Client: Which surface of the target does this binder cover? The target is a bacterial DUF4258 domain-containing protein, and the binder is a 66-residue minibinder.

Target sequence: MSRPDRMISSEEIEAVIWNGEVIEDYPEDRRGNSCLIWGVGEGNRVLHVVCAPKVDYLAIITAYLPDPEAWSEDFKRRKP

Starting binder: GPPSPPDAEGGDPDAVYEFLNLSPARLAAILFRFARVAPILSRETRRRFLRMAEYNARRARELAAQ

The predicted pose of the binder on its target:
Amino acid sequence: MSRPDRMISSEEIEAVIWNGEVIEDYPEDRRGNSCLIWGVGEGNRVLHVVCAPKVDYLAIITAYLPDPEAWSEDFKRRKP
Amino acid sequence: GPPSPPDAEGGDPDAVYEFLNLSPARLAAILFRFARVAPILSRETRRRFLRMAEYNARRARELAAQ
Repeated sequence: MSRPDRMISSEEIEAVIWNGEVIEDYPEDRRGNSCLIWGVGEGNRVLHVVCAPKVDYLAIITAYLPDPEAWSEDFKRRKP
Repeated sequence: GPPSPPDAEGGDPDAVYEFLNLSPARLAAILFRFARVAPILSRETRRRFLRMAEYNARRARELAAQ
């Protein structure tokens, strides 16, 4: 399915969740209130993780390496 | 266009990438941190995260007392 050297691991995702910065809020997400979390993963790469907390667990909606064409230099603000 | 959450690589907007099963204590800790340190959160999202955090803190205390 996915190549390990290109995948964002569960361990990286957990590190972003524990240590990252919430940079966007999606209160109307149909998957539940969700937020975008910025953090740093393996190899000092910036990661974005979208997380929808539920009463008993965290749903990780997506995780990705942000596109520098879409995001500011620090990857925390969307480009206009 | 208007901001939306990005989808996983490969494009299924309804997919859940992964499901994290955390203890109530750990889930409470994460949700309290989000609510306390994330000024970007709307008041509604902050309130919902705090309610979930409080629920899980209660669960953690109950489990510790068993």

Consultant: It covers the target's strands around Cys35, Ile37 and Pro53, the strand edge from Leu58 to Ile61, the helix carrying Ile17 and Trp18, and nearby loops. A binder strand pairs with that edge, while two helices and their connecting loop cover much of the rest. All structures and binding effects here come from computation rather than measurement. Each mutant is compared with the template, meaning the best design so far.

Client: Is the prediction a gain, a loss or no change from L20I?

Consultant: No change. In the binder's strand, isoleucine rests against the target's Glu14 and Ile60 as leucine does, and keeps the backbone pairing with Leu58. These similar hydrocarbon side chains seem interchangeable here. The template keeps Leu20.

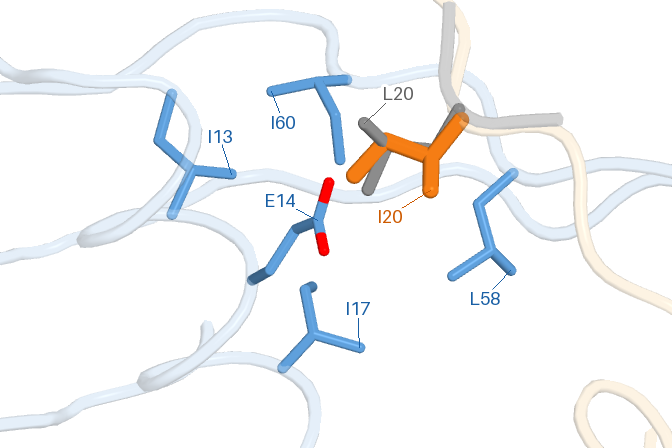
L20I beside target Glu14, Leu58 and Ile60, with the old side chain gray, the new one orange and target residues blue. Only one of the repeated predictions is pictured each time, with dashes for its possible hydrogen bonds; only those that persist from model to model count as bonds in the text.

Client: Might the D14A, F49E mutant be expected to bind more poorly?

Consultant: Yes, far poorer binding is expected. In the template, the binder's loop residue Asp14 forms a salt bridge with target Arg30, and Phe49, in its second helix, lies against target Cys35 and Pro53. The mutant cannot be placed reliably, so its contacts are unknown. A charge on that nonpolar patch is plausibly costly, but either swap could contribute. Neither is kept.

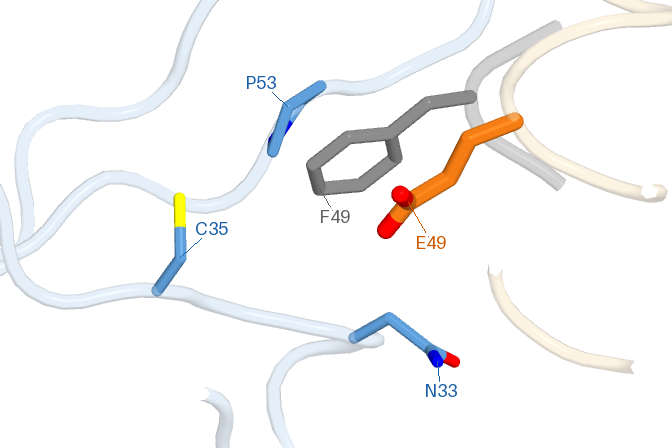
F49E near target Asn33, Cys35 and Pro53, with the mutant laid onto the template's pose.

Client: Is the V16F, L27N mutant predicted to bind more strongly?

Consultant: No, it appears comparable. Just before the binder's strand, Phe16 settles against target Ile61, which valine only grazes. In the first helix, Asn27 trades leucine's packing against target Asp56, Tyr57 and Leu58 for a hydrogen bond to the Asp56 backbone. Gains and losses may offset each other, and the template stands.

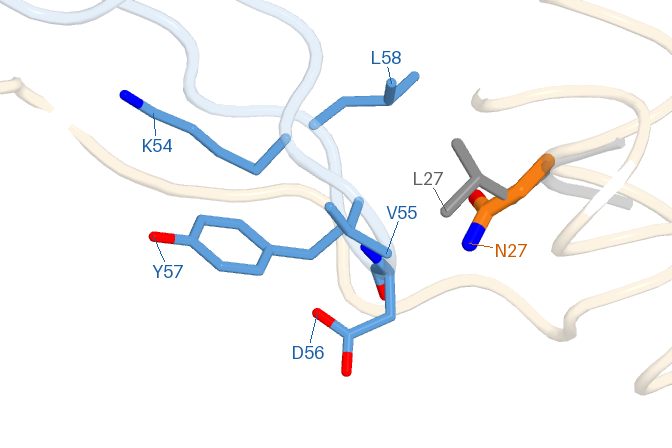
L27N beside target Asp56, Tyr57 and Leu58.

Client: Quick sanity check on R33F: predicted gain, loss, or wash?

Consultant: Loss. From the binder's first helix, Arg33 hydrogen-bonds to the target backbone at Ile17, Trp18 and Gly20, around the end of a helix. Phenylalanine's ring cannot donate those bonds and only brushes Gly20, which probably explains the decline. Arg33 stays.

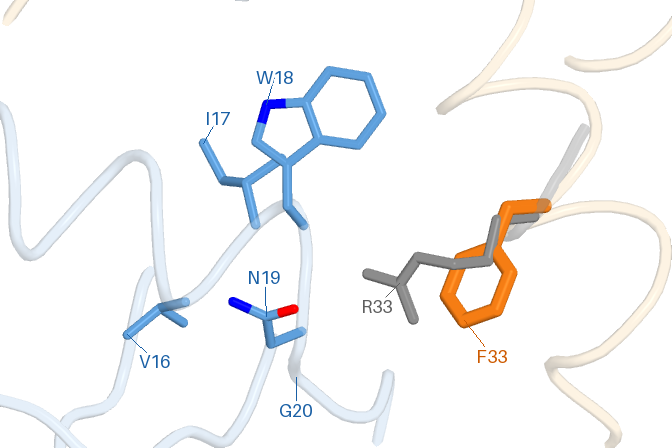
R33F beside target Ile17, Trp18, Asn19 and Gly20.

Client: Are F19K and M52Y together tolerated without loss of affinity?

Consultant: Yes, and predicted affinity even improves. Lys19 in the binder's strand lies against target Tyr57, as phenylalanine does, and Tyr52 in the second helix covers target Pro53, Lys54 and Val55, as methionine does. With the same partners throughout, the contacts do not explain the gain or single out a swap. Both enter the template.

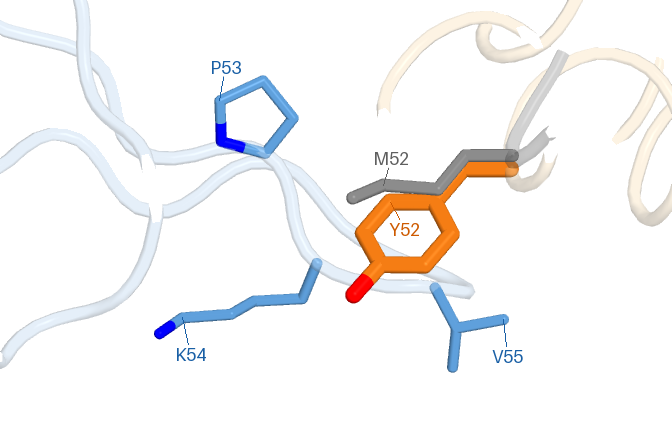
M52Y beside target Pro53, Lys54 and Val55.

Client: Would you classify predicted binding with I40R and Y52M as increased, decreased, or unchanged?

Consultant: Unchanged. In the binder's connecting loop, Ile40 touches target Val22, Ile23 and Glu24. Arginine keeps Ile23 and bonds to the backbone of target Lys76, but approaches the like charge of Arg77. Met52 retains tyrosine's partners. Because the swaps come together, the worth of Tyr52 remains unsettled. The template keeps Ile40 and Tyr52.

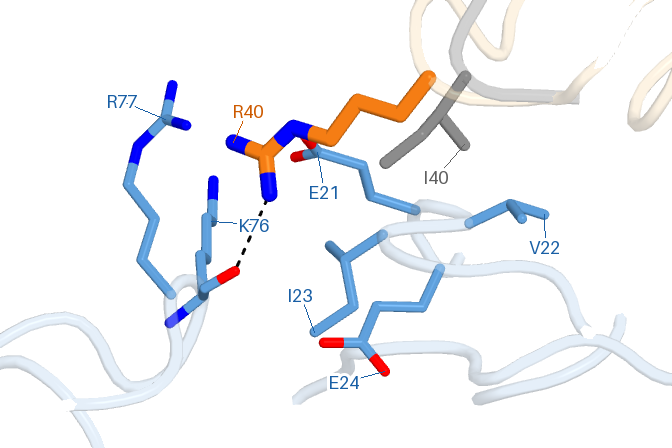
I40R among target Val22, Ile23, Glu24, Lys76 and Arg77.

Client: Gain, loss or no change from I30R with F34I?

Consultant: A predicted loss. Both sit in the binder's first helix. Arg30 still touches target Ile17 and Trp18 and adds a salt bridge to Glu14, while Ile34 keeps phenylalanine's contact with target Ile37 but loses Val22. A charge beside nonpolar residues, reduced packing, or both may outweigh the salt bridge. The pair is set aside.

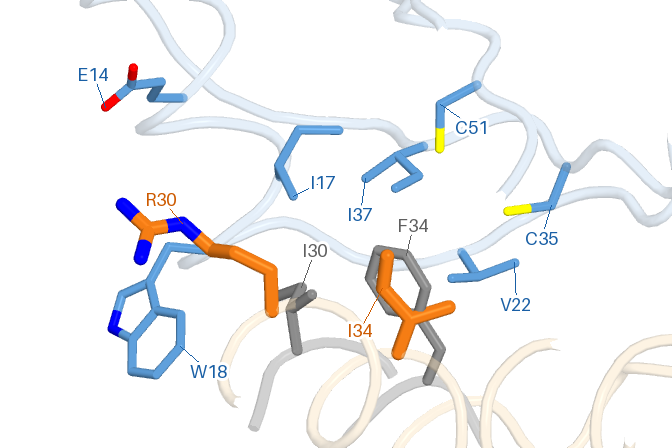
I30R and F34I with target Glu14, Ile17, Trp18, Val22 and Ile37.

Client: Might the E44S mutant be expected to bind more poorly?

Consultant: No; binding should be similar. Early in the binder's second helix, glutamate and serine alike only skim target Pro27 and Asn33. In this template, the charge seems to have little to interact with, and the swap is not adopted.

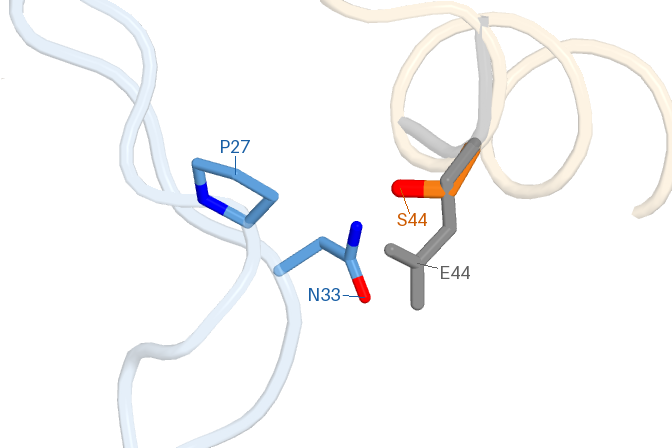
E44S near target Pro27 and Asn33.

Client: Is the A15G, E18M, N21R mutant predicted to bind more strongly?

Consultant: Yes, it appears to. In the binder's strand, Met18 gives up glutamate's hydrogen bond to target Ser10 but keeps the Ile60 contacts and removes a negative charge near target Glu14. In the flanking loops, Gly15 gains a backbone hydrogen bond to target Arg31, and Arg21 only grazes target Tyr57. Relief of repulsion and the new bond may both help, though no swap is isolated. All three join the template.

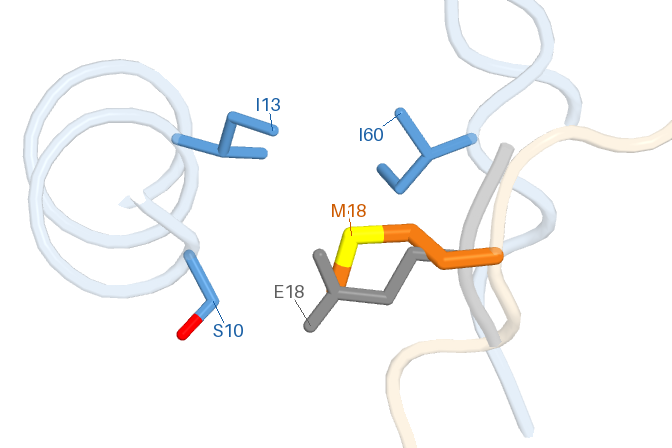
E18M beside target Ser10, Ile13 and Ile60.

Client: Quick check on L27R, R33W and F49M together: gain, loss, or wash?

Consultant: A large predicted loss. The swaps replace the binder's Leu27 against target Asp56 to Leu58, its backbone-bonding Arg33, and its Phe49 ring against target Cys35 and Pro53. No trustworthy bound arrangement emerges, so the new contacts and each swap's share are unknown. None carries forward.

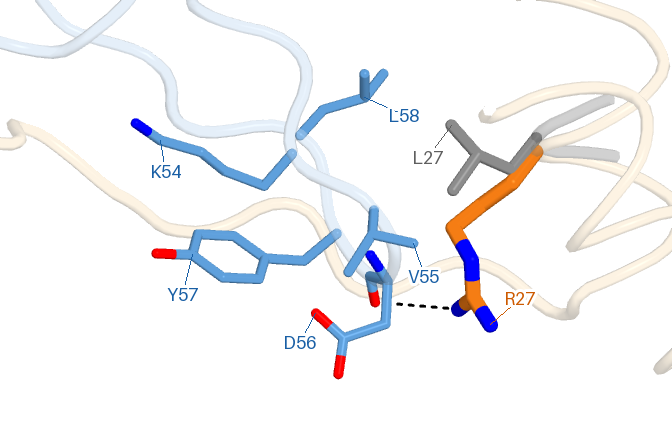
L27R with target Asp56, Tyr57 and Leu58.

Client: Are A8V, L20R and F49V tolerated without loss of affinity?

Consultant: No, predicted affinity falls sharply. The binder's Val8 gains a loop contact with target Thr62, and Arg20 forms a salt bridge with target Glu14 while preserving the strand pairing. However, Val49 no longer reaches target Cys35 and Pro53. Uncovering that patch is a likely cause, although the other swaps may share the blame. The template stands.

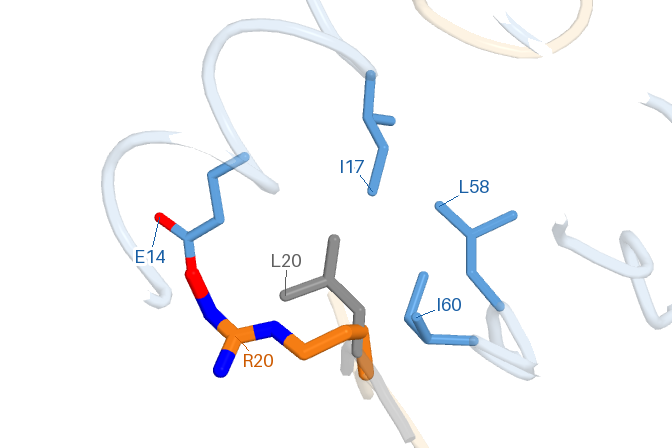
L20R beside target Glu14, Ile17, Leu58 and Ile60.

Client: Classify the expected effect of M18I, R26A and I30M: is binding increased, decreased, or unchanged?

Consultant: Decreased. The binder's Ile18 still pairs with target Ile60. In its first helix, Ala26 still touches target Trp18, and Met30 keeps isoleucine's partners, including target Ile17 and Trp18. The contacts offer no clear explanation, and none of the swaps is kept.

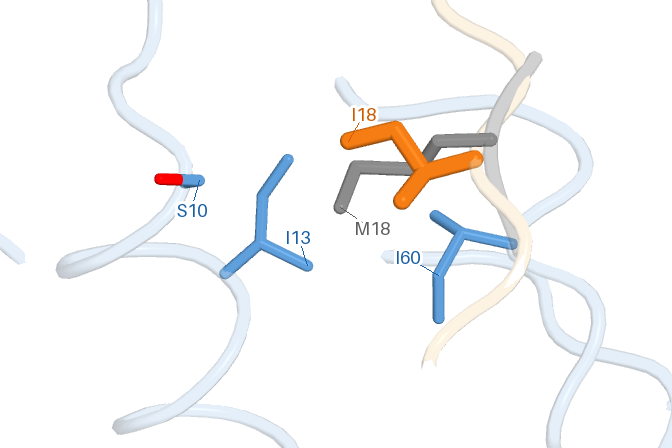
M18I beside target Ser10, Ile13 and Ile60.

Client: Gain, loss or no change from F34I with L41F?

Consultant: A predicted gain. The binder's Ile34 again holds target Ile37 and lets go of Val22. In the connecting loop, Phe41 reaches target Val22 and Cys35 as well as leucine's partner, Asp25. Since F34I also appears in the weaker I30R mutant, its value may depend on its neighbors, with the new ring perhaps covering surface that the old one leaves. Both swaps enter the template.

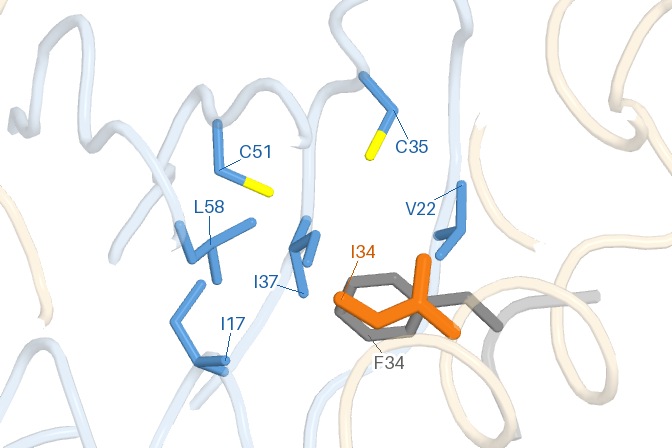
F34I among target Val22, Cys35 and Ile37.

Client: Might E44S be expected to weaken binding on this template?

Consultant: No; this mutant should bind better. The binder's Ser44 now hydrogen-bonds to target Asn33, which glutamate hardly reaches, while binder Arg48 loses its own bond to that residue. The same swap is neutral on the earlier template, where serine makes no such bond, so the intervening changes may position it better. Ser44 is kept.

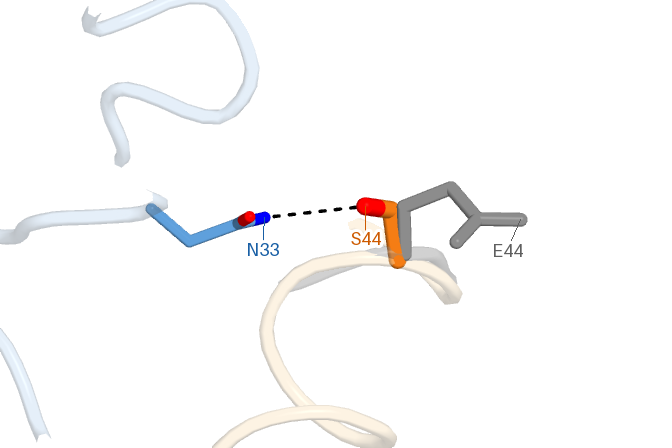
E44S beside target Asn33.

Client: Is the L27A, I34M, A38L mutant predicted to bind more strongly?

Consultant: No, it appears to bind far more weakly. The binder's Ala27 loses leucine's contacts with target Asp56 and Tyr57, and Met34 shifts from target Ile37 to Ile17. Leu38, in the connecting loop, meets target Val22 as alanine does. Poorer seating of the first helix could explain this, but the swaps cannot be separated. All are dropped.

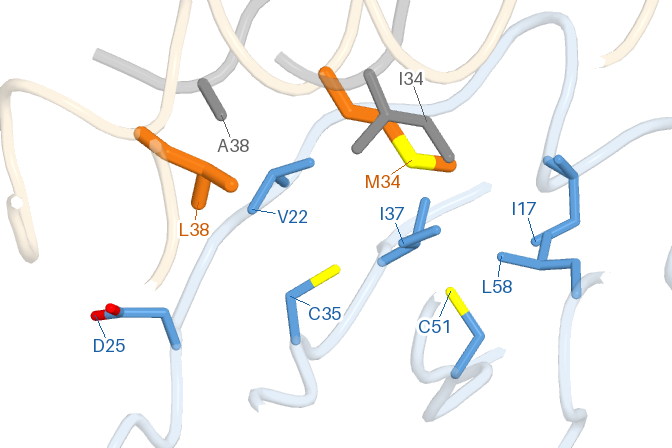
I34M and A38L with target Ile17, Val22 and Ile37.

Client: Quick sanity check on A8E with E9I: gain, loss, or wash?

Consultant: A predicted wash. Both lie in the binder's opening loop, where the original residues make little or no contact. Glu8 merely brushes target Arg78, and Ile9 skims target Arg31 and Thr62. These positions seem too peripheral to matter much, and the template stands.

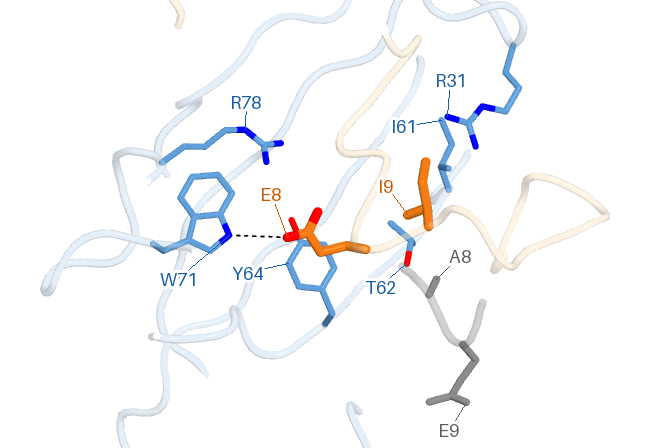
A8E and E9I near target Arg31, Thr62 and Arg78, with the old binder laid onto the new pose.

Client: Is I30V tolerated without loss of affinity?

Consultant: Yes, with predicted affinity unchanged. Valine is a carbon smaller, yet from the binder's first helix it still meets target Ile17 and Trp18. A compact, branched hydrophobic side chain seems sufficient. The template retains Ile30.

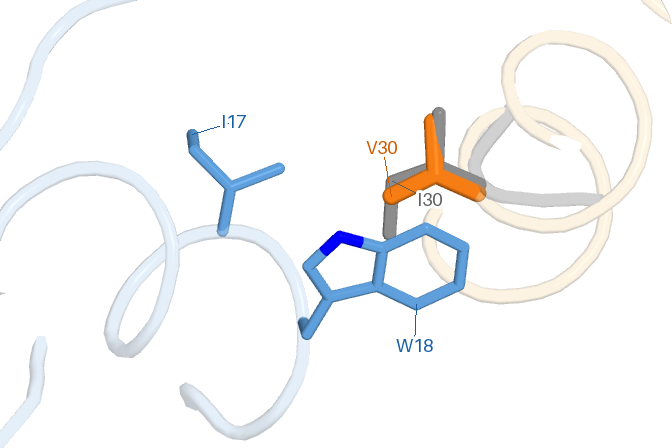
I30V beside target Ile17 and Trp18.

Client: How would you classify predicted binding with D14N and F49L: increased, decreased, or unchanged?

Consultant: Greatly decreased. Binder position 14 has no lasting contact in either this template or the mutant. Leu49 keeps target Pro53 but loses Cys35. Elsewhere, binder Ile34 leaves target Ile37, and binder Ser42 loses its backbone bond to target Asp25. That points toward the missing ring, without isolating it. Neither swap is kept.

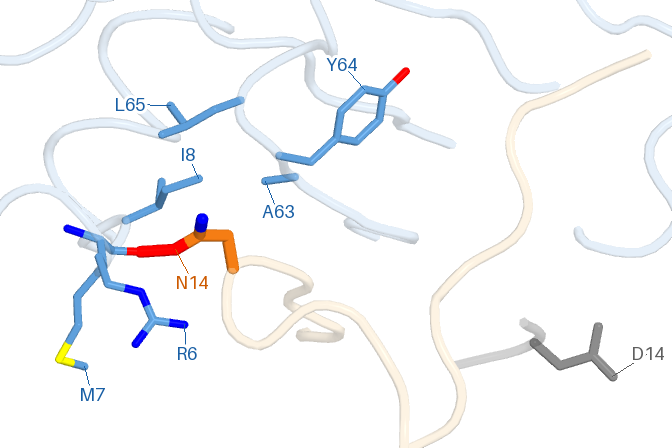
D14N near target Arg6, Met7, Ile8 and Tyr64, with the old binder laid onto the new pose.

Client: Which design comes out best overall?

Consultant: The template carrying A15G, E18M, F19K, N21R, F34I, L41F, E44S and M52Y. It is predicted to bind far better than the start, and its interface is modelled with confidence.

Its sequence: GPPSPPDAEGGDPDGVYMKLRLSPARLAAILFRIARVAPIFSRSTRRRFLRYAEYNARRARELAAQ

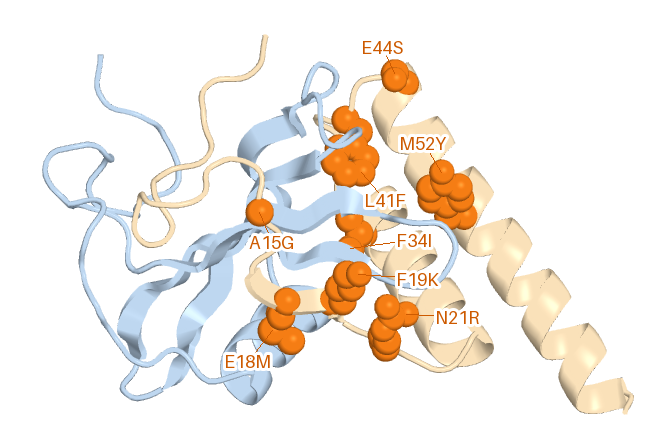
The whole final complex, with the target pale blue, the binder pale orange and side chains that differ from the start as orange spheres.

Client: So what does this target want from a binder?

Consultant: The predictions favor a binder strand, residues 17 to 20, paired with the backbone of target Leu58 and Ile60, probably without a negative charge at binder position 18 near target Glu14. In the first helix, they favor isoleucine or valine at 30 against target Ile17 and Trp18, and arginine at 33 to bond with the backbone where the target's helix ends. Position 27 seems to need enough reach to meet target Asp56, by packing or hydrogen bonding.

Across the target's Val22, Cys35, Ile37 and Pro53, they favor hydrophobic cover from the binder's Ile34 and Phe41 together, and from Phe49. Alongside, the binder's small hydroxyl residues Ser42, Ser44 and Thr45 suit target Asp25 and Asn33.

They argue against an aromatic residue at binder position 33 and against replacing Phe49: every mutant lacking that ring fares far worse, though each carries other swaps too. They also discourage trading nonpolar packing for a salt bridge to target Glu14, since the mutants that do so are predicted to bind more weakly.